# Redesigning a minibinder for Culicoides CSON001462

A phenylalanine sits in a loop of the Culicoides protein CSON001462, its aromatic ring part of a site that mixes nonpolar, polar and charged side chains. This protein is our target, and we begin with a 91-residue minibinder that has no reliable modelled placement on it.

Target sequence: MKFLITLSIIVAGVLAGPPPPEMVKIITDCLASSALTATPDEVKDILHMKVPIDSQPKKCFIKCFGEKTFVLDNAGKPNSTFLKSAQLPHCFDKTKMTDAVITECGAKTGATPCDVGFEVGKCLWEKAGNPMESSEEE

Starting binder: SRFEEVARELRAAVERLLRAPERGEEIAEELAERLERELVPGGLSEAERLAYLNRVMGRLDPRPEEEEARVFEFLDRVFEELARRAARRAA

Co-folded model of the target and the binder:
């Protein structure tokens, strides 16, 4: 299962077992760096964008997580090499992750680096996300 | 642990790749065969692959963007070869 899907596994995918220790480390590091206080369930909701992303800590957490999972590059832009690779998690639809989507989402802006990373991540999720694969088995 | 053993093997192979980039496909195939035989005969889940990517790329010394992309594509090929081998084993 995928990184984003590992958090989805906690919520909806496999529904069993804790995430791998290295994924827990990514989450805890990003909670600390973003100064976000959140329970594991709240983290799941934030990463699936099931709750309003209405604070800088939430946006910074999303940016950090995207960077650590290679969805975003170090500039907070789409990591096209990863997004086009076979390693793209199935929570994204690889057939929708086109060059045009990557270019469009890379043009997102924001008032802070965290706003930029959030807007890019949101754009990628809206245009190439696969909600059915991320949380529900058909 | 198995995670640490596989991570060490991936890191060693990345070092070989960086010394001889033209041999990247050969190195990836050799590593995938050895990993399948010795450590991960059933392949790796997506969560495991992302965890290995995080470990290896997160500990990579700063390098030109071109070299970093080459490492990333190399790891991608290793994981693809592992998946291919796991699929053949299951058939």
């Amino acid at each position: 299962m995928k990184f984003l899907i590992t958090l989805s596994i906690i919520v909806a995918g496999v529904l069993a077992g804790p995430p791998p220790p290295e994924m827990v480390k990514i989450i805890t590091d990003c909670l600390a760096s973003s100064a976000l206080t959140a329970t594991p369930d709240e983290v799941k909701d934030i990463l699936h964008m099931k709750v309003p992303i209405d604070s800088q800590p939430k946006k910074c957490f999303i940016k950090c997580f995207g960077e650590k999972t290679f969805v975003l590059d170090n500039a907070g832009k789409p990591n096209s090499t990863f997004l086009k690779s076979a390693q793209l998690p199935h929570c994204f639809d690889k057939t929708k992750m086109t060059d045009a989507v990557i270019t469009e989402c890379g043009a997102k802006t924001g008032a802070t680096p965290c706003d930029v990373g959030f807007e890019v991540g949101k754009c990628l999720w809206e245009k190439a996300g696969n909600p059915m694969e991320s949380s529900e088995e058909e | 642990s198995r995670f640490e053993e596989v991570a060490r093997e991936l890191r060693a192979a990345v070092e070989r790749l960086l010394r001889a980039p033209e041999r990247g496909e050969e190195i990836a195939e050799e590593l995938a065969e050895r990993l399948e035989r010795e450590l991960v005969p059933g392949g790796l889940s997506e969560a495991e692959r992302l965890a290995y990517l995080n470990r290896v790329m997160g500990r990579l010394d700063p390098r030109p963007e071109e070299e970093e992309a080459r490492v990333f594509e190399f790891l991608d090929r290793v994981f693809e070869e592992l998946a291919r081998r796991a699929a053949r084993r299951a058939a």

All structures and outcomes here are computed predictions, untested at the bench. Each step changes the parent sequence, meaning the best binder so far, and is judged against it.

## Step 1: A47S, N54R, D61E and E68K

Together, A47S, N54R, D61E and E68K likely favor complex formation. The binder now has a defined pose. On its helix 3, R54 lies against target E22, I26 and F70 and forms a salt bridge with E22, despite the nearby positive charge of target K68. Arginine suits such a mixed surface, with a hydrocarbon stem for packing and a charged tip for pairing.

Binder S47 meets target P20, E61 grazes target N74, and K68 on the binder's helix 4 makes no lasting contact. No single change can claim the gain, and all four enter the parent sequence.

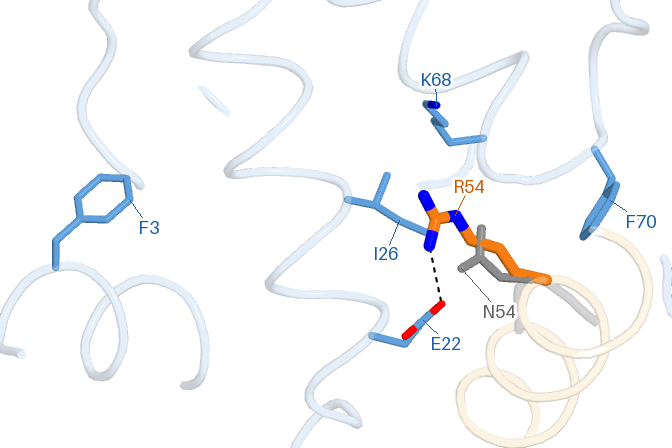
N54R near target E22, I26, K68 and F70, with the old side chain gray, the new one orange and target residues blue. Throughout, dashed lines are the polar contacts of just the one model drawn; only those that persist from model to model count as bonds in the text.

## Step 2: E46Y, R55T, F79Y and E80F

With E46Y, R55T, F79Y and E80F, the predicted interaction is weakened. In the parent, E46 touches target P89 and hydrogen-bonds to the backbone of target H90, while R55 pairs with target E22. On helix 4, F79 and E80 rest on target Q87 and A86, respectively. Threonine cannot keep the salt bridge, one possible reason the variant finds no dependable pose.

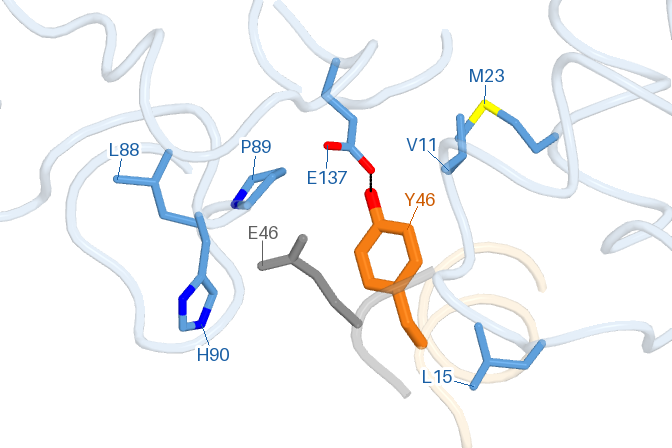
E46Y with target L88, P89 and H90.

## Step 3: R49N, L50Q, L53I and F72Y

R49N, L50Q, L53I and F72Y seem to hurt predicted binding badly. The parent's R49 hydrogen-bonds to target Q87, L50 fits against target M23, T69, F70 and F82, and L53 meets target F70 and Q87. Binder F72 covers target T81, F82 and S85. Adding polar groups to this largely oily contact may explain why the pose becomes uncertain, though the four effects cannot be separated.

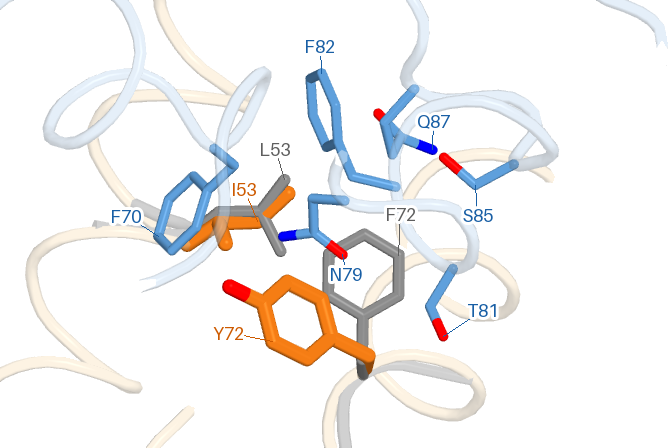
F72Y and L53I, overlaid on the parent's pose, near target F70, T81, F82 and Q87.

## Step 4: R54M

R54M likely disfavors complex formation. Methionine could in principle mimic the arginine's stem against target I26 and F70, but it has no charge to offer target E22. The binder is no longer placed with confidence, suggesting that a long nonpolar chain is not enough here.

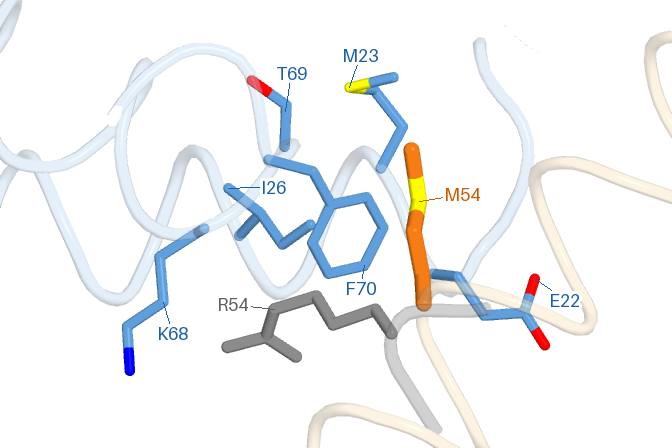
R54M with target E22, I26, K68 and F70.

## Step 5: L53W

In the L53W variant, the modelled interaction is much weaker. Leucine on helix 3 sits against target F70 and Q87, whereas tryptophan yields no settled pose. Both are hydrophobic, so the bulky double ring may simply be a poor fit.

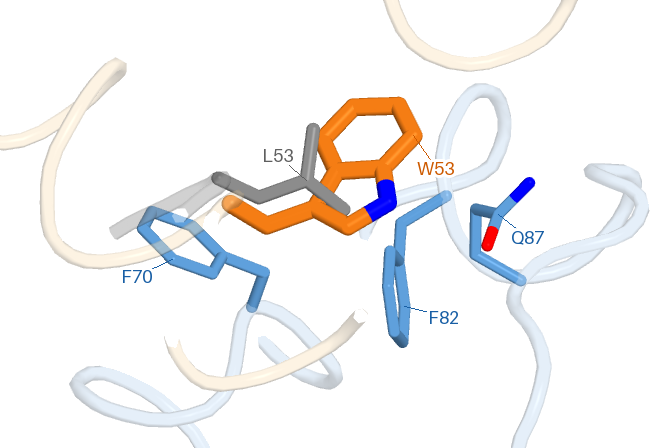
L53W with target F70, F82 and Q87.

## Step 6: F79L and E80H

F79L with E80H appears very costly to predicted binding. These helix 4 neighbors face the target loop carrying A86 and Q87. Leucine gives up the flat ring that lay on Q87, and histidine replaces the flexible acid beside A86. Either could account for the loss of a clear pose.

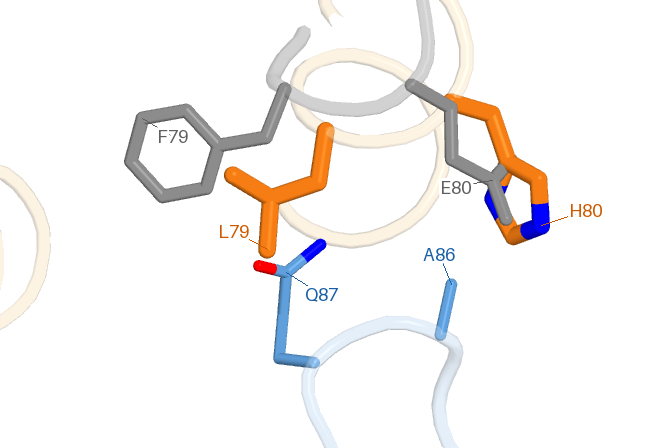
F79L and E80H, superimposed on the parent's pose, beside target A86 and Q87.

## Step 7: E46N, S47M, R55N and F79L

E46N, S47M, R55N and F79L likely disfavor complex formation strongly. They alter the contacts with target P89 and H90, enlarge the small residue beside target P20, remove a charge paired with target E22, and again take the ring off target Q87. No reliable pose remains, and the blame cannot be assigned.

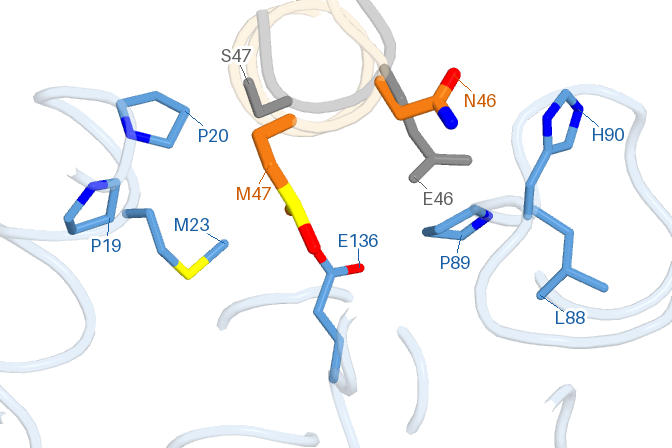
S47M and E46N near target P20, P89 and H90.

## Step 8: E46P

In the E46P variant, the predicted interaction is greatly strengthened. Yet proline makes no steady target contact, giving up the glutamate's hold on target P89 and H90. The pose shifts: binder D76 gains packing on target S85, while binder L50, A51 and L53 lose touch with target F82, P20 and Q87, respectively.

These contacts do not readily explain the gain. Proline is often comfortable near the start of a helix and may steady helix 3, but that is conjecture. E46P joins the parent sequence.

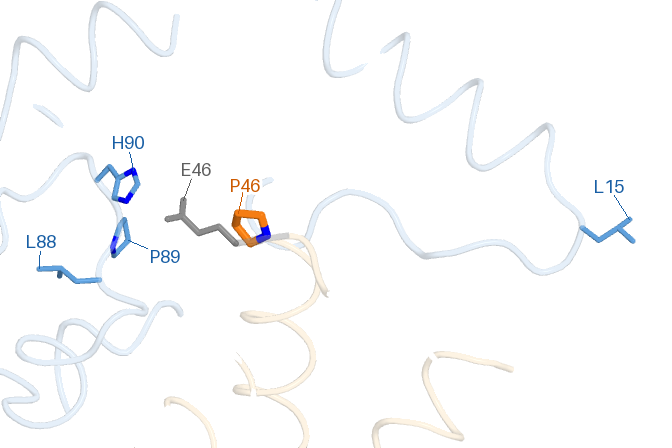
E46P with target L88, P89 and H90.

## Step 9: R54M and M57R

R54M with M57R seems to damage predicted binding severely. The pair moves the arginine about one turn along helix 3, removing the charge that paired with target E22 and placing one where M57 lay on target F70. The pose is undetermined, so arginine at 57 apparently cannot stand in for arginine at 54.

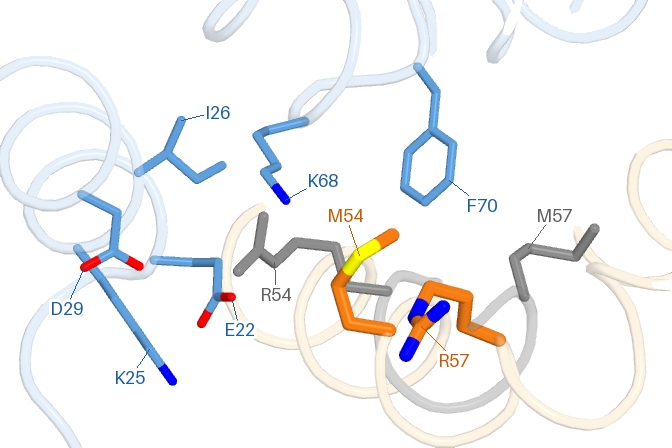
R54M and M57R, laid over the parent's pose, near target E22, I26 and F70.

## Step 10: R49T, L50F, E61D and F79I

R49T, L50F, E61D and F79I likely work strongly against complex formation. In the parent, R49 and E61 hydrogen-bond to target Q87 and N74, and shorter replacements may not reach. L50, now against target E22, I26 and F70, gains bulk, while position 79 loses its ring on target Q87. Any of these could underlie the unresolved pose.

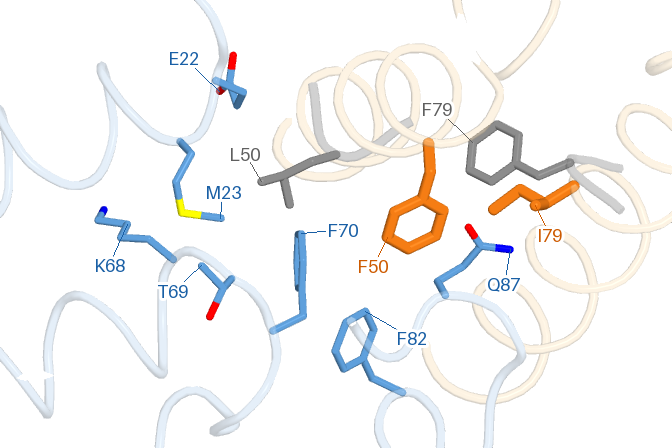
L50F and F79I, overlaid on the parent's pose, near target E22, F70 and Q87.

## Step 11: A51N, R54N, F72N and D76H

With A51N, R54N, F72N and D76H, the computed interaction is sharply weakened, and no trustworthy pose emerges. Asparagines replace the small alanine against target E22, the salt-bridging arginine, and the ring on target F70, T81 and F82. Histidine displaces an aspartate that hydrogen-bonds to target A86 and Q87. Both binding helices are disturbed at once, so the cause is ambiguous.

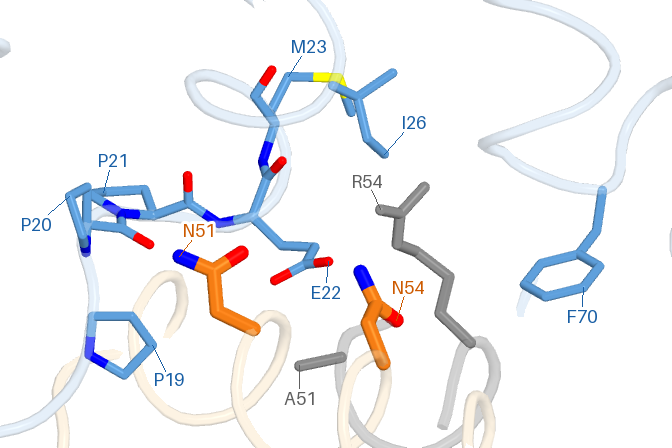
R54N and A51N, superimposed on the parent's pose, near target E22, I26 and F70.

## Step 12: D76P

D76P looks very harmful to predicted binding. The parent's aspartate rests on target S85 and hydrogen-bonds to Q87 and the A86 backbone. Proline's side chain can make neither bond and may also kink helix 4, which would account for the lack of a defined pose.

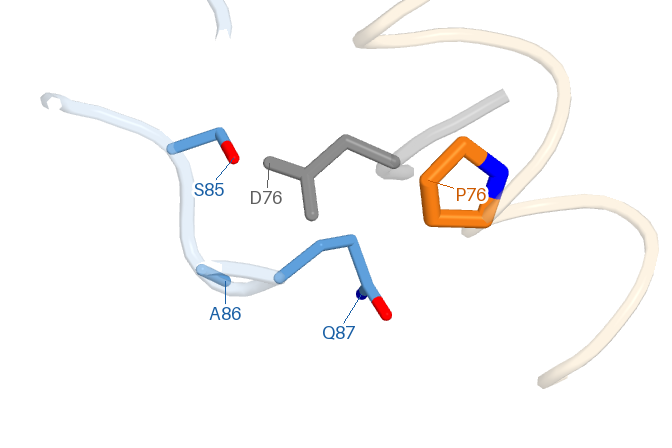
D76P with target S85, A86 and Q87.

## Step 13: L50E, L53W, R54G and A86R

L50E, L53W, R54G and A86R likely disfavor complex formation by a wide margin. The first three rework the helix 3 surface on target F70, putting an acid near target E22, repeating the tryptophan and deleting the arginine side chain. These are likelier causes of the uncertain pose than the change at binder A86, which had no regular target contact.

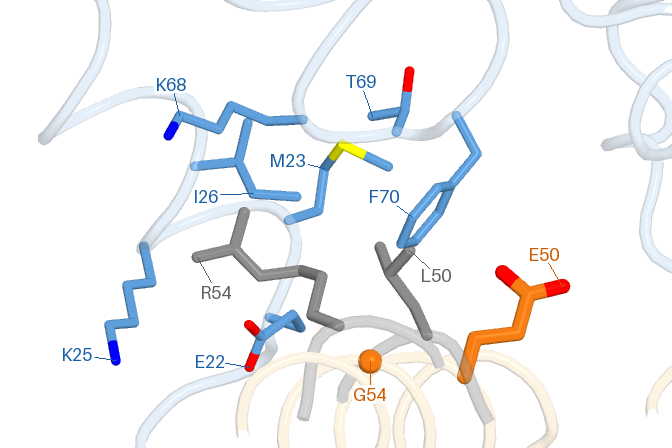
L50E and R54G, laid over the parent's pose, near target E22, I26 and F70.

## Step 14: L53F, R54H, E73K and D76L

In the variant with L53F, R54H, E73K and D76L, the predicted interaction is far weaker, with no convincing pose. Phenylalanine may crowd target F70, histidine is short and mostly neutral for pairing with target E22, and leucine cannot hydrogen-bond to target A86 or Q87. Binder E73 only brushed target T81, so its charge reversal is harder to interpret.

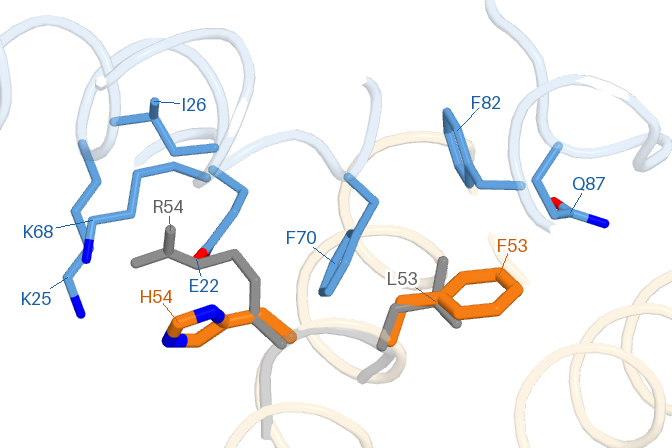
R54H and L53F, overlaid on the parent's pose, near target E22, I26 and F70.

## Step 15: R59G and F72L

R59G with F72L seems to help predicted binding greatly. Position 59 on helix 3 has no persistent target contact before or after. On helix 4, L72 keeps the packing on target T81 and F82 but no longer reaches target F70, and binder E80 gains a hydrogen bond to target Q87. The smaller leucine may let the helix settle better, though the glycine could contribute indirectly. Both changes pass into the parent sequence.

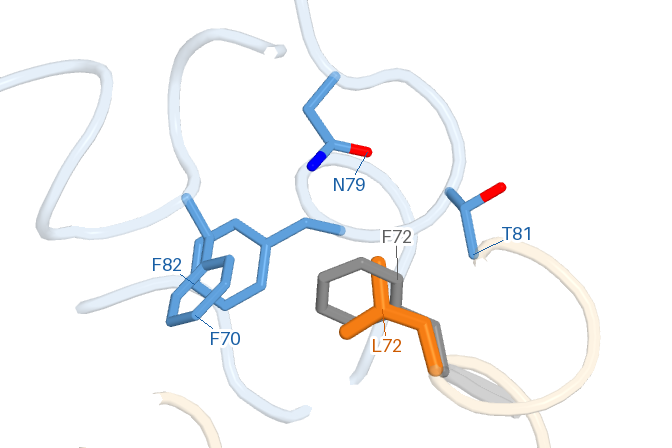
F72L with target F70, T81 and F82.

## Step 16: L53Q

L53Q likely disfavors complex formation heavily. Glutamine is near leucine in size but brings a polar amide to the ring of target F70, and the binder loses its defined placement. Taken with L53W, this suggests that the position needs both nonpolar character and a particular shape.

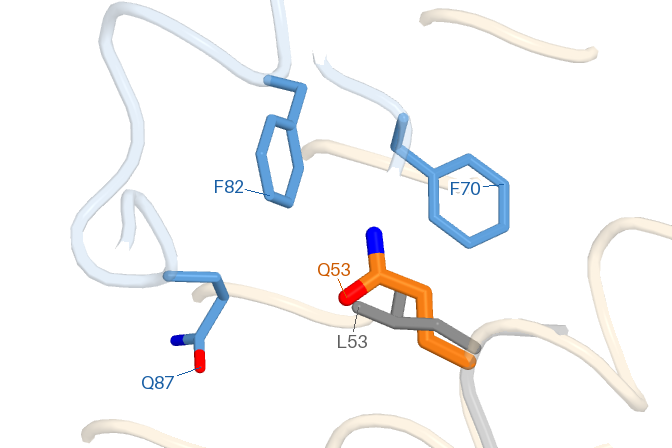
L53Q, superimposed on the parent's pose, with target F70, F82 and Q87.

## Step 17: R54Y and E61S

With R54Y and E61S, the modelled interaction is greatly weakened. Tyrosine might pack on target I26 and F70 but cannot form a salt bridge with target E22. Serine is probably too short to keep E61's hydrogen bond to target N74. Either loss could leave the pose unsettled, as it is here.

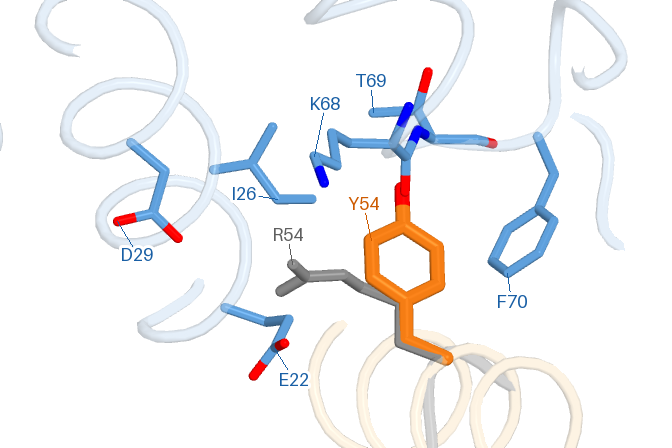
R54Y, laid over the parent's pose, near target E22, I26 and F70.

## Step 18: R54N

R54N appears to reduce predicted binding drastically. Restoring the starting asparagine keeps contact with target F70 but loses the packing on target E22 and I26, along with the salt bridge. Relief from the like charge of target K68 evidently does not compensate. This isolated reversal supports the idea that arginine's reach and charge contributed in step 1.

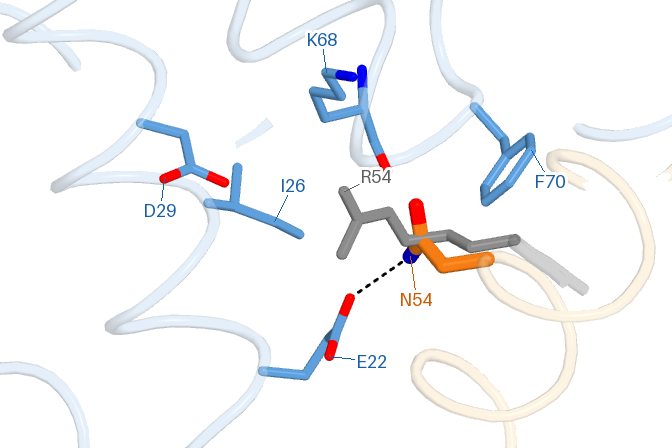
R54N with target E22, I26, K68 and F70.

## Step 19: D76R

D76R likely disfavors complex formation strongly. Aspartate is a compact hydrogen-bond acceptor, suited to the target's A86 backbone and Q87. Arginine is a long donor, and with it no firm pose appears. As with proline, the loss of those hydrogen bonds is a plausible cause.

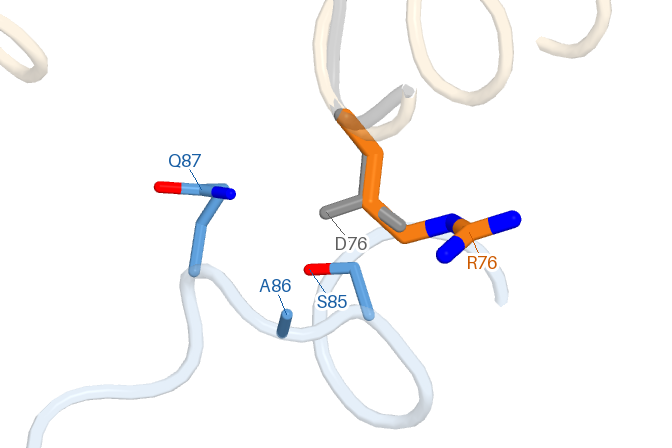
D76R, overlaid on the parent's pose, with target S85, A86 and Q87.

## The resulting design

The best design comes from step 15 and carries E46P, A47S, N54R, R59G, D61E, E68K and F72L. It is predicted to bind far better than the starting binder, with a confidently modelled interface.

Final binder: SRFEEVARELRAAVERLLRAPERGEEIAEELAERLERELVPGGLSPSERLAYLRRVMGGLEPRPEEEKARVLEFLDRVFEELARRAARRAA

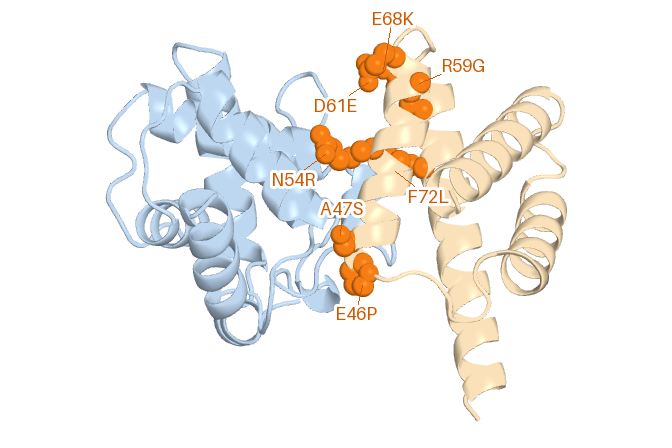
The final complex, with the target pale blue, the binder pale orange and side chains that differ from the start as orange spheres.

## What this target wants from a binder

On binder helix 3, the predictions favor nonpolar side chains around target F70: L50, L53 and M57. Position 54 favors arginine, which packs on target I26 and F70 while pairing with target E22. Small residues at 47 and 51 sit close to target P20 and E22, and the long polar R49 and E61 reach target Q87 and N74. Proline is favored at 46, even without a steady contact.

On helix 4, the predictions favor a short acid at 76 for the target's A86 backbone and Q87. Binder F79 and E80 line the same loop, and L72 covers target T81 and F82.

The clearest things to avoid, each supported by single changes, are a neutral residue at 54, a bulky or polar one at 53, and proline or arginine at 76. Apart from E46P, the other preferences rest on combined changes and modelled contacts, so they are less certain.